How can an antibody grip a surface where small nonpolar patches lie among acidic and basic side chains? Charged groups are comfortable in water, and burying them has a cost that the binder must repay. That was the problem posed by this site on an SRPBCC family protein. The structures and outcomes that follow were predicted by computer, not measured, and real binding may differ.

Our target was: MTQRLQICETLPLPIDVAFARLADHQRLGAALGVPVKRTRDGEGDVNGLGSVRTIGFRPLEVDETITRFDPPSRIDYRISRGSPLRDHRASIIFSANGNATEVTWNIEFDTTPRLLGPVVNRALGLGLRHALRKIGRSA

The starting antibody Fv was: VH: EVQLQQSGPELVKPGASVKMSCKASGYDFEDTFVHWNKQSHGKSLEWIGYIYPDYGLEGYNHKFKGKATLTVDKSSSTAYMDVRTLTSEDSAVYYCGRTVSGRKKYWGQGTTLTVSS VL: DVLMTQTPLSLPVSLGDQASISCRSSQTLQSYNVKRYVEWYLQKPGQSPKLLIYKNSNRASGVPDRFSGSGSGTDFTLKISRVEAEDLGVYYCFQFLNSGATFGGGTKLEIK

This is the structural model for those sequences.
Amino acid sequence: MTQRLQICETLPLPIDVAFARLADHQRLGAALGVPVKRTRDGEGDVNGLGSVRTIGFRPLEVDETITRFDPPSRIDYRISRGSPLRDHRASIIFSANGNATEVTWNIEFDTTPRLLGPVVNRALGLGLRHALRKIGRSA
Amino acid sequence: EVQLQQSGPELVKPGASVKMSCKASGYDFEDTFVHWNKQSHGKSLEWIGYIYPDYGLEGYNHKFKGKATLTVDKSSSTAYMDVRTLTSEDSAVYYCGRTVSGRKKYWGQGTTLTVSS
Amino acid sequence: DVLMTQTPLSLPVSLGDQASISCRSSQTLQSYNVKRYVEWYLQKPGQSPKLLIYKNSNRASGVPDRFSGSGSGTDFTLKISRVEAEDLGVYYCFQFLNSGATFGGGTKLEIK
């Protein structure tokens, strides 16, 4: 059963700032409270299209690859190695609202066993919403 | 060693379509982007688009939307580009290419397309 | 679309000369607090392009140290300190921004 998660937050940041903070793999990792390093540079931008971020510690590392990078409006990514999640894909969509930015984070995935899906969905939703609020409050 | 082998030259009539190939070896085909570029005789390069073989994710230069279609066959590690409704302006050398970690970029040898009455 | 304007279009040189090629983008490549980089390619006659410089100034694997790149914002430069015969060909600058990647028009480095 495919899990779908959508997180919507308004950040008190101009859209180009919001985009830059969420595009920065290391900054995103800090907001999530997990170690993150860029293990492959992207095309044209080091955090951009085709960049890979490695999350966590050995032996529990997960790779995510940026599959769309459209400043200032959209970032897509997927888990490309090391995760128990199947068919994972995600998008982060940015929309200006005056001097603030509405961020919509969409994530889809499957799990084995299927009963773990709702648990992972809830945990991920809480963690990402917290990270977005933290990114919005940073100077 | 990474290699990108492109299909041979094509001579086609206006209005037809052509499908050219780019076969990869020496790397994980599914975990990298394949870019396509056009070079008309005596002119600069134009970027056409990319395809990410896993899930067939693709992006196009707006000039080539509807003109070029990018696909992959993962079982043969081959990327394809289909160019439709050919005119003489489509006559060019077409290159496939990709980036390898460590800041190496590889290009195929090019496929020459000639559109002639 | 980001336009990349190269100058000169043709650069005749003698072997051993210094050469300098300019590339100007129609908009800053540091848009949206996201830093973008220029790449430089050399295409020799009858060959596909080969990467020389990435991230504005880093030499690609196997590229001699007589090649150097510099610049930021809208203005980027490729320099060759001492031109050798193997350096002859057409040079292109390149940027990748969203689905709007663009090459410069090219600079032909040739013996005068």

I will mark binder residues HC or LC, for heavy or light chain, with numbering sequential along each chain. The starting design could not be placed on the target with any confidence.

## Mutant 1: LC 32 and 96

The prediction for LC Y32->E / LC F96->N placed it below the running best, which was still the starting design. Two aromatic rings, in CDR-L1 and CDR-L3, gave way to polar groups. Losing nonpolar surface may have hurt, but neither design had a reliable pose, and neither substitution could be blamed alone. Both were dropped.

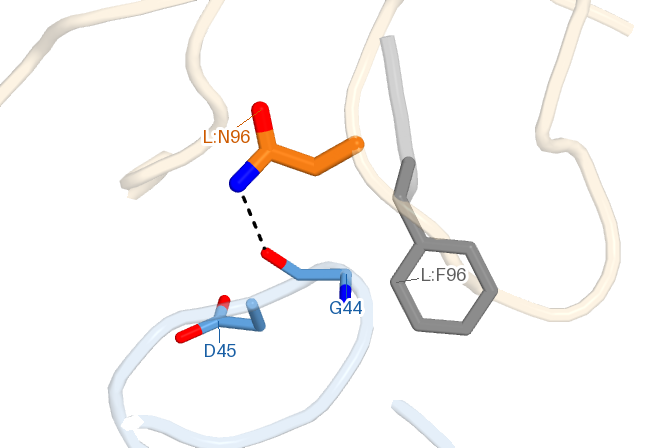
LC F96->N is shown with target G44 and D45 in blue, the old side chain in gray and the new in orange, with the old binder laid onto the new pose. The close-ups each come from a single predicted structure, whose polar contacts are dashed; the text counts only contacts that most of the models share.

## Mutant 2: HC 50 and LC 32

Versus the running best, HC Y50->R / LC Y32->K was predicted to bind worse. Two tyrosines became positive residues, which might seem a good match for a site rich in acids. The binding geometry stayed uncertain, however, so there were no contacts to explain the result. The starting design remained the running best.

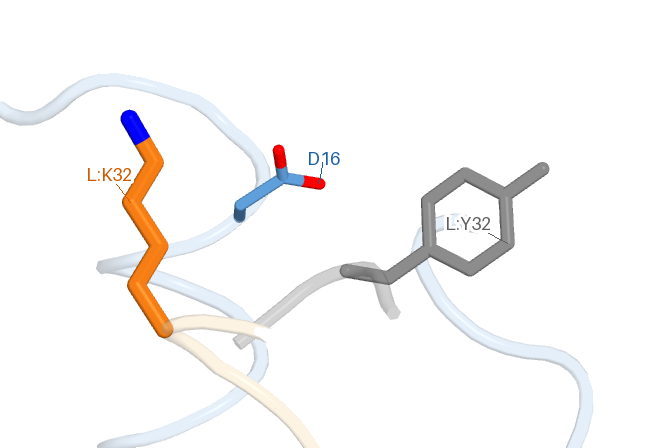
LC Y32->K is shown with target D16, the old binder laid onto the new pose.

## Mutant 3: LC 98

Computed against the running best, LC N98->G came out positive for binding. The complex now had a credible pose, in which the new CDR-L3 glycine only grazed target F69 and D70. Such light contact hardly explained the gain. Glycine has no side chain and allows unusual backbone angles, so it may have relieved crowding or let the loop settle. This mutant became the running best.

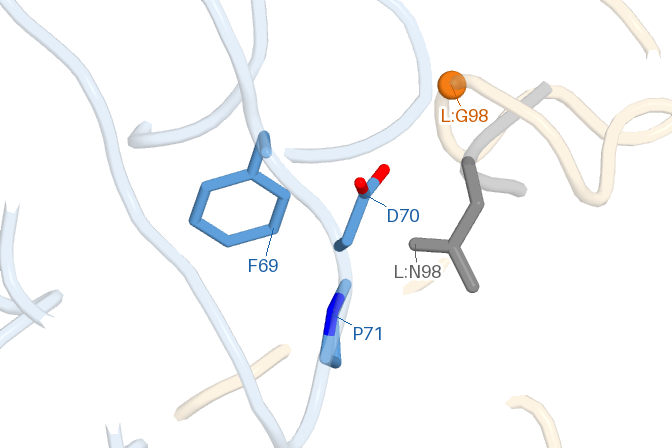
LC N98->G is shown with target F69, D70 and P71.

## Mutant 4: HC 55

With HC Y55->F, modelled binding persisted about unchanged from the running best. This CDR-H2 tyrosine had only brushed target R78 and D87, whereas phenylalanine lay against target T65 and S80. Elsewhere, HC Y50 lost its hydrogen bond to the target T67 backbone, and LC Y32 came off target D16. Gains and losses plausibly cancelled, and the tyrosine stayed.

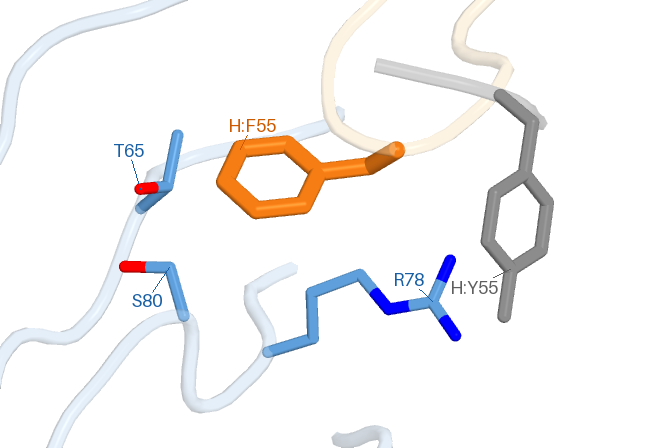
HC Y55->F is shown with target T65, R78 and S80, the old binder laid onto the new pose.

## Mutant 5: LC 32

LC Y32->D, compared with the running best, was predicted to roughly preserve affinity. The tyrosine had rested on target D16 and V17, while aspartate found no lasting partner. Neighboring LC N33 took up packing on target D16, and HC D31 lost a backbone hydrogen bond to target R40. The ring seemed dispensable, perhaps because the loop could compensate. The substitution was not kept.

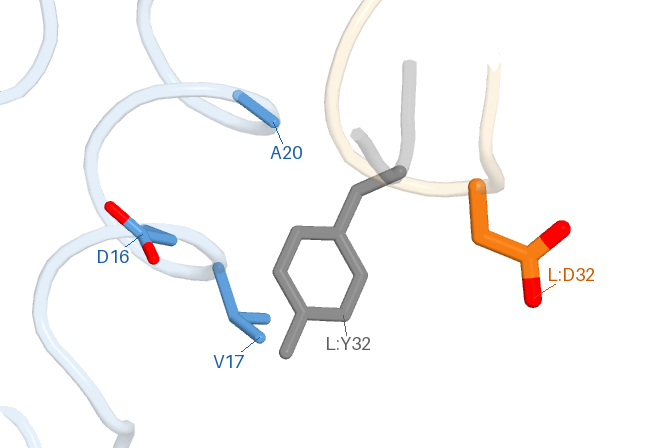
LC Y32->D is shown with target D16, V17 and A20.

## Mutant 6: HC 33

Introduced into the running best, HC F33->N was a large setback for predicted binding. This CDR-H1 phenylalanine had covered target L49 and G50, and with asparagine the complex no longer had a dependable pose. A leucine beside a glycine offers a ring a nonpolar resting place, which a small polar amide probably could not fill. The phenylalanine stayed.

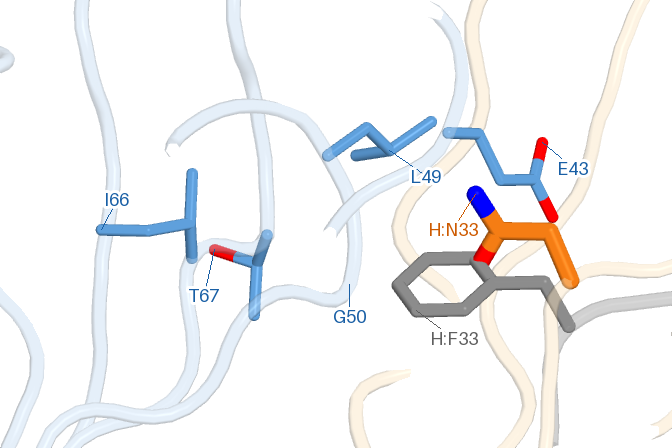
HC F33->N is shown with target E43, L49, G50, I66 and T67.

## Mutant 7: HC 54 and LC 99

The calculation placed HC D54->R / LC S99->R above the running best. LC S99 had scarcely reached target D70, but arginine formed a salt bridge with it and leaned on target R68, despite their like charges. HC D54 had lightly touched target R78, and its replacement made no steady contact. Nearby, HC Y52 gained packing on target T65, and HC Y55 gained a hydrogen bond to the target I79 backbone.

The benefit could have come from the salt bridge, a better seated CDR-H2, or both. The two substitutions were carried forward together.

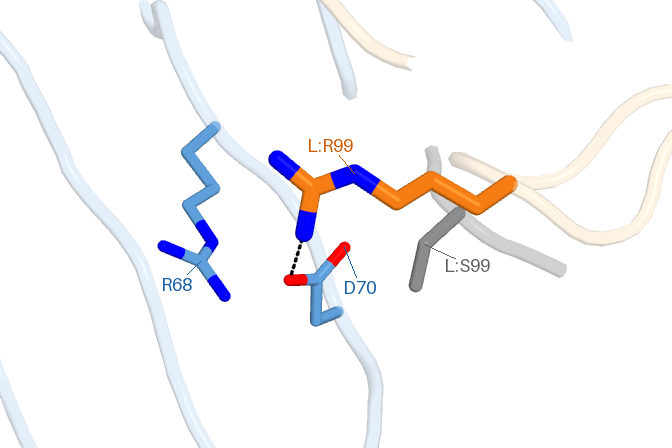
LC S99->R is shown with target R68 and D70.

## Mutant 8: HC 57

Versus the new running best, HC L57->W was expected to bind far worse. Tryptophan kept the leucine's contacts with target T67 and R78 and added T65, while HC F33 gained target E43. But HC Y52 lost its packing on target T65 and T67, and HC H35 lost target E43. The bulky indole apparently won its extra surface by unseating other residues, and it was discarded.

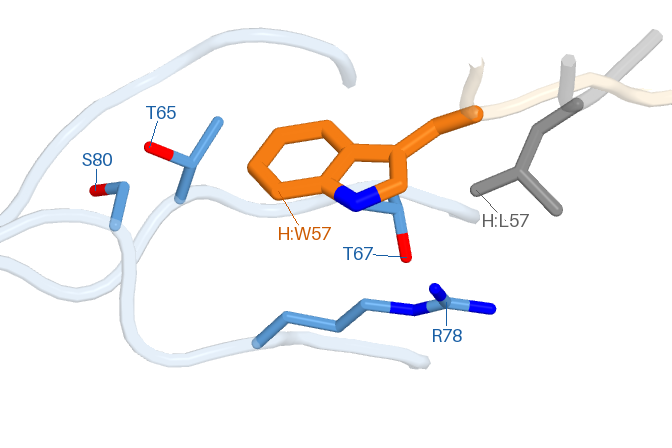
HC L57->W is shown with target T65, T67, R78 and S80.

## Mutant 9: HC 57

Computed against the running best, HC L57->I was strongly positive for binding. Isoleucine sat on target T67 and R78, just as leucine had. The gains appeared elsewhere, with HC F33 reaching target T65 and HC R54 settling against target S80.

Isoleucine is the same size as leucine but branches closer to the backbone. That shape may have helped its neighbors fit against the target's strands, where tryptophan's bulk had disturbed them. This became the running best.

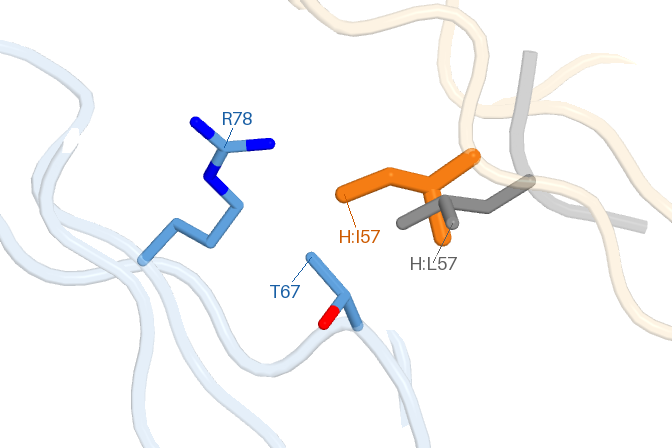
HC L57->I is shown with target T67 and R78.

## Mutant 10: HC 33

With HC F33->I, modelled binding deteriorated sharply from the running best. The ring had spanned target L49, G50, T65 and T67, and isoleucine held only L49. HC Y52 also came off target T67, and HC R54 off target S80.

In return, HC D31 traded its backbone hydrogen bond to target R40 for a salt bridge, HC Y52 hydrogen-bonded to that arginine, and HC Y55 met target T67. These did not make up the loss. Taken with the asparagine result, this suggested that the position needed a broad, flat ring, so hydrophobicity alone was not enough. Phenylalanine was retained.

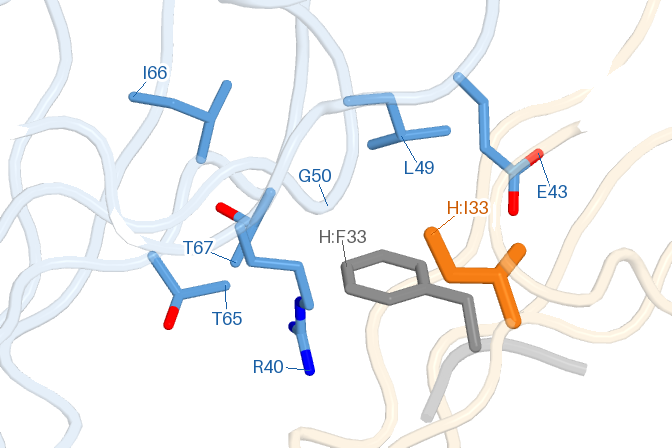
HC F33->I is shown with target residues including R40, L49, G50, T65 and T67.

## Mutant 11: LC 96

LC F96->G, compared with the running best, was predicted to reduce affinity. Phenylalanine had pressed against target E43 and L49, whereas glycine merely skimmed target E43 and G44. HC R54 also lost its contact with target S80. Removing the ring probably left a gap beside this target loop, and the mutant was set aside.

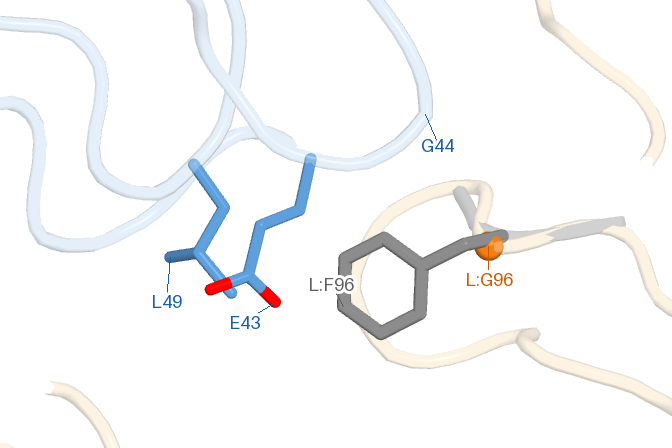
LC F96->G is shown with target E43, G44 and L49.

## Mutant 12: LC 31

Introduced into the running best, LC S31->G was essentially neutral for predicted binding. Neither serine nor glycine held a consistent contact with the target, which may explain the tolerance. LC V34 picked up packing on target F69 without an evident benefit, and the serine stayed.

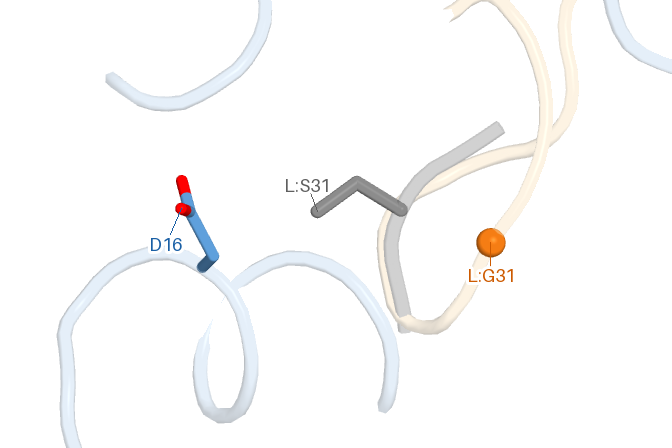
LC S31->G is shown with target D16.

## Mutant 13: HC 55

HC Y55->F was tried again, and the prediction placed it below the running best. By now the tyrosine lay against target R78 and hydrogen-bonded to the target I79 backbone. Phenylalanine contacted target R78 and S80 but lost that bond. HC F33 also lost target T65, HC R54 lost target S80, and LC Y37 lost its backbone bond with target G44.

Why had the same substitution been neutral in mutant 4? The bond to target I79 had not yet formed, so the hydroxyl probably had little to contribute. Tyrosine was kept.

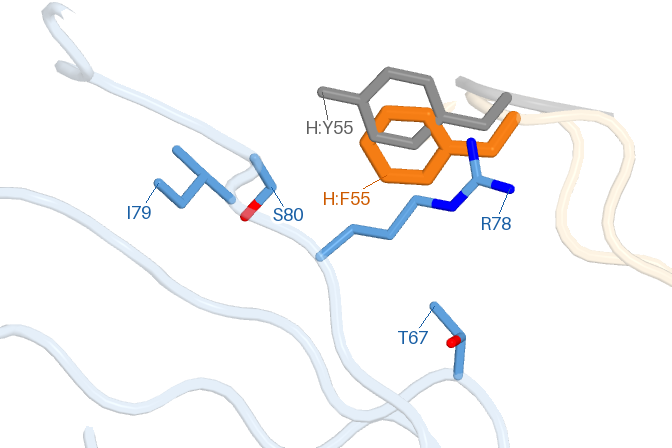
HC Y55->F is shown with target T67, R78, I79 and S80.

## Mutant 14: HC 55 and 104

Versus the running best, HC Y55->F / HC K104->E was computed to bind worse. Phenylalanine lay on target T67, R78 and S80, and LC L97 gained target F69, but the bond to target I79 disappeared again, along with the other contacts lost in mutant 13. Neither residue at HC 104, in CDR-H3, engaged the target steadily. The missing hydroxyl was thus the likelier cause, and neither substitution was kept.

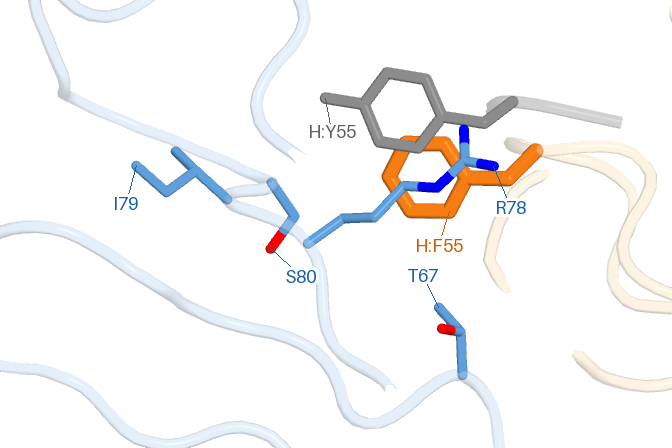
HC Y55->F is shown in the double mutant with target T67, R78, I79 and S80.

## Mutant 15: LC 37

Computed against the running best, LC Y37->A was about flat for binding. Alanine gave up the ring's packing on target D45 but preserved the hydrogen bond with target G44. That bond joined two backbones, which may be why the side chain mattered so little. The running best was unchanged.

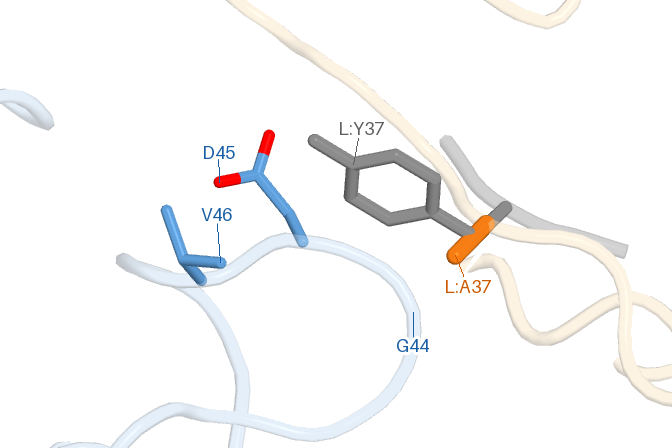
LC Y37->A is shown with target G44, D45 and V46.

## The overall best and its lessons

The overall best was mutant 9, which carried HC D54->R / HC L57->I / LC N98->G / LC S99->R. It had a confidently modelled interface and was predicted to bind far better than the start.

Its sequence was: VH: EVQLQQSGPELVKPGASVKMSCKASGYDFEDTFVHWNKQSHGKSLEWIGYIYPRYGIEGYNHKFKGKATLTVDKSSSTAYMDVRTLTSEDSAVYYCGRTVSGRKKYWGQGTTLTVSS VL: DVLMTQTPLSLPVSLGDQASISCRSSQTLQSYNVKRYVEWYLQKPGQSPKLLIYKNSNRASGVPDRFSGSGSGTDFTLKISRVEAEDLGVYYCFQFLGRGATFGGGTKLEIK

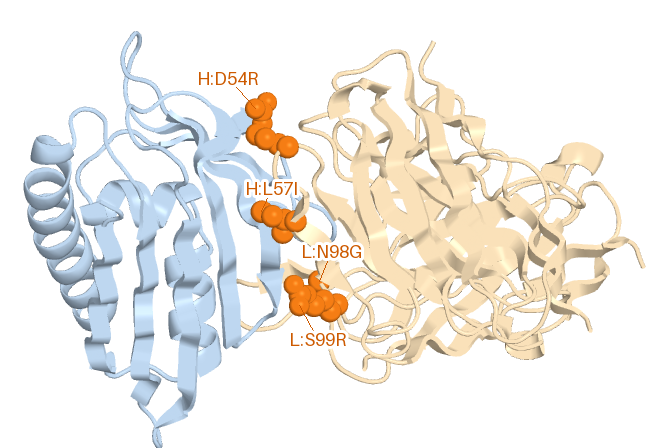
The whole final complex is shown with the target in pale blue, the binder in pale orange and the side chains that differ from the start as orange spheres.

So what did this target want? The predictions favored a close fit over its strands and adjoining loop. That meant a flat aromatic ring at HC 33 across target L49, G50, T65 and T67, and a compact isoleucine at HC 57 on target T67 and R78. They also favored phenylalanine at LC 96 against target E43 and L49, and tyrosine at HC 55 once it could bond to the target I79 backbone.

Glycine was preferred at LC 98. The arginines at HC 54 and LC 99 were supported only as a pair, and the salt bridge to target D70 was absent from the final model. Polar contacts such as HC T99 with target E43 and LC K55 with target D41 were present but untested, while LC 31, 32 and 37 each tolerated a smaller residue.

The predictions argued against removing the rings at HC 33 and LC 96, crowding HC 57 with a bulky side chain, and stripping the hydroxyl from HC 55 once it had a partner.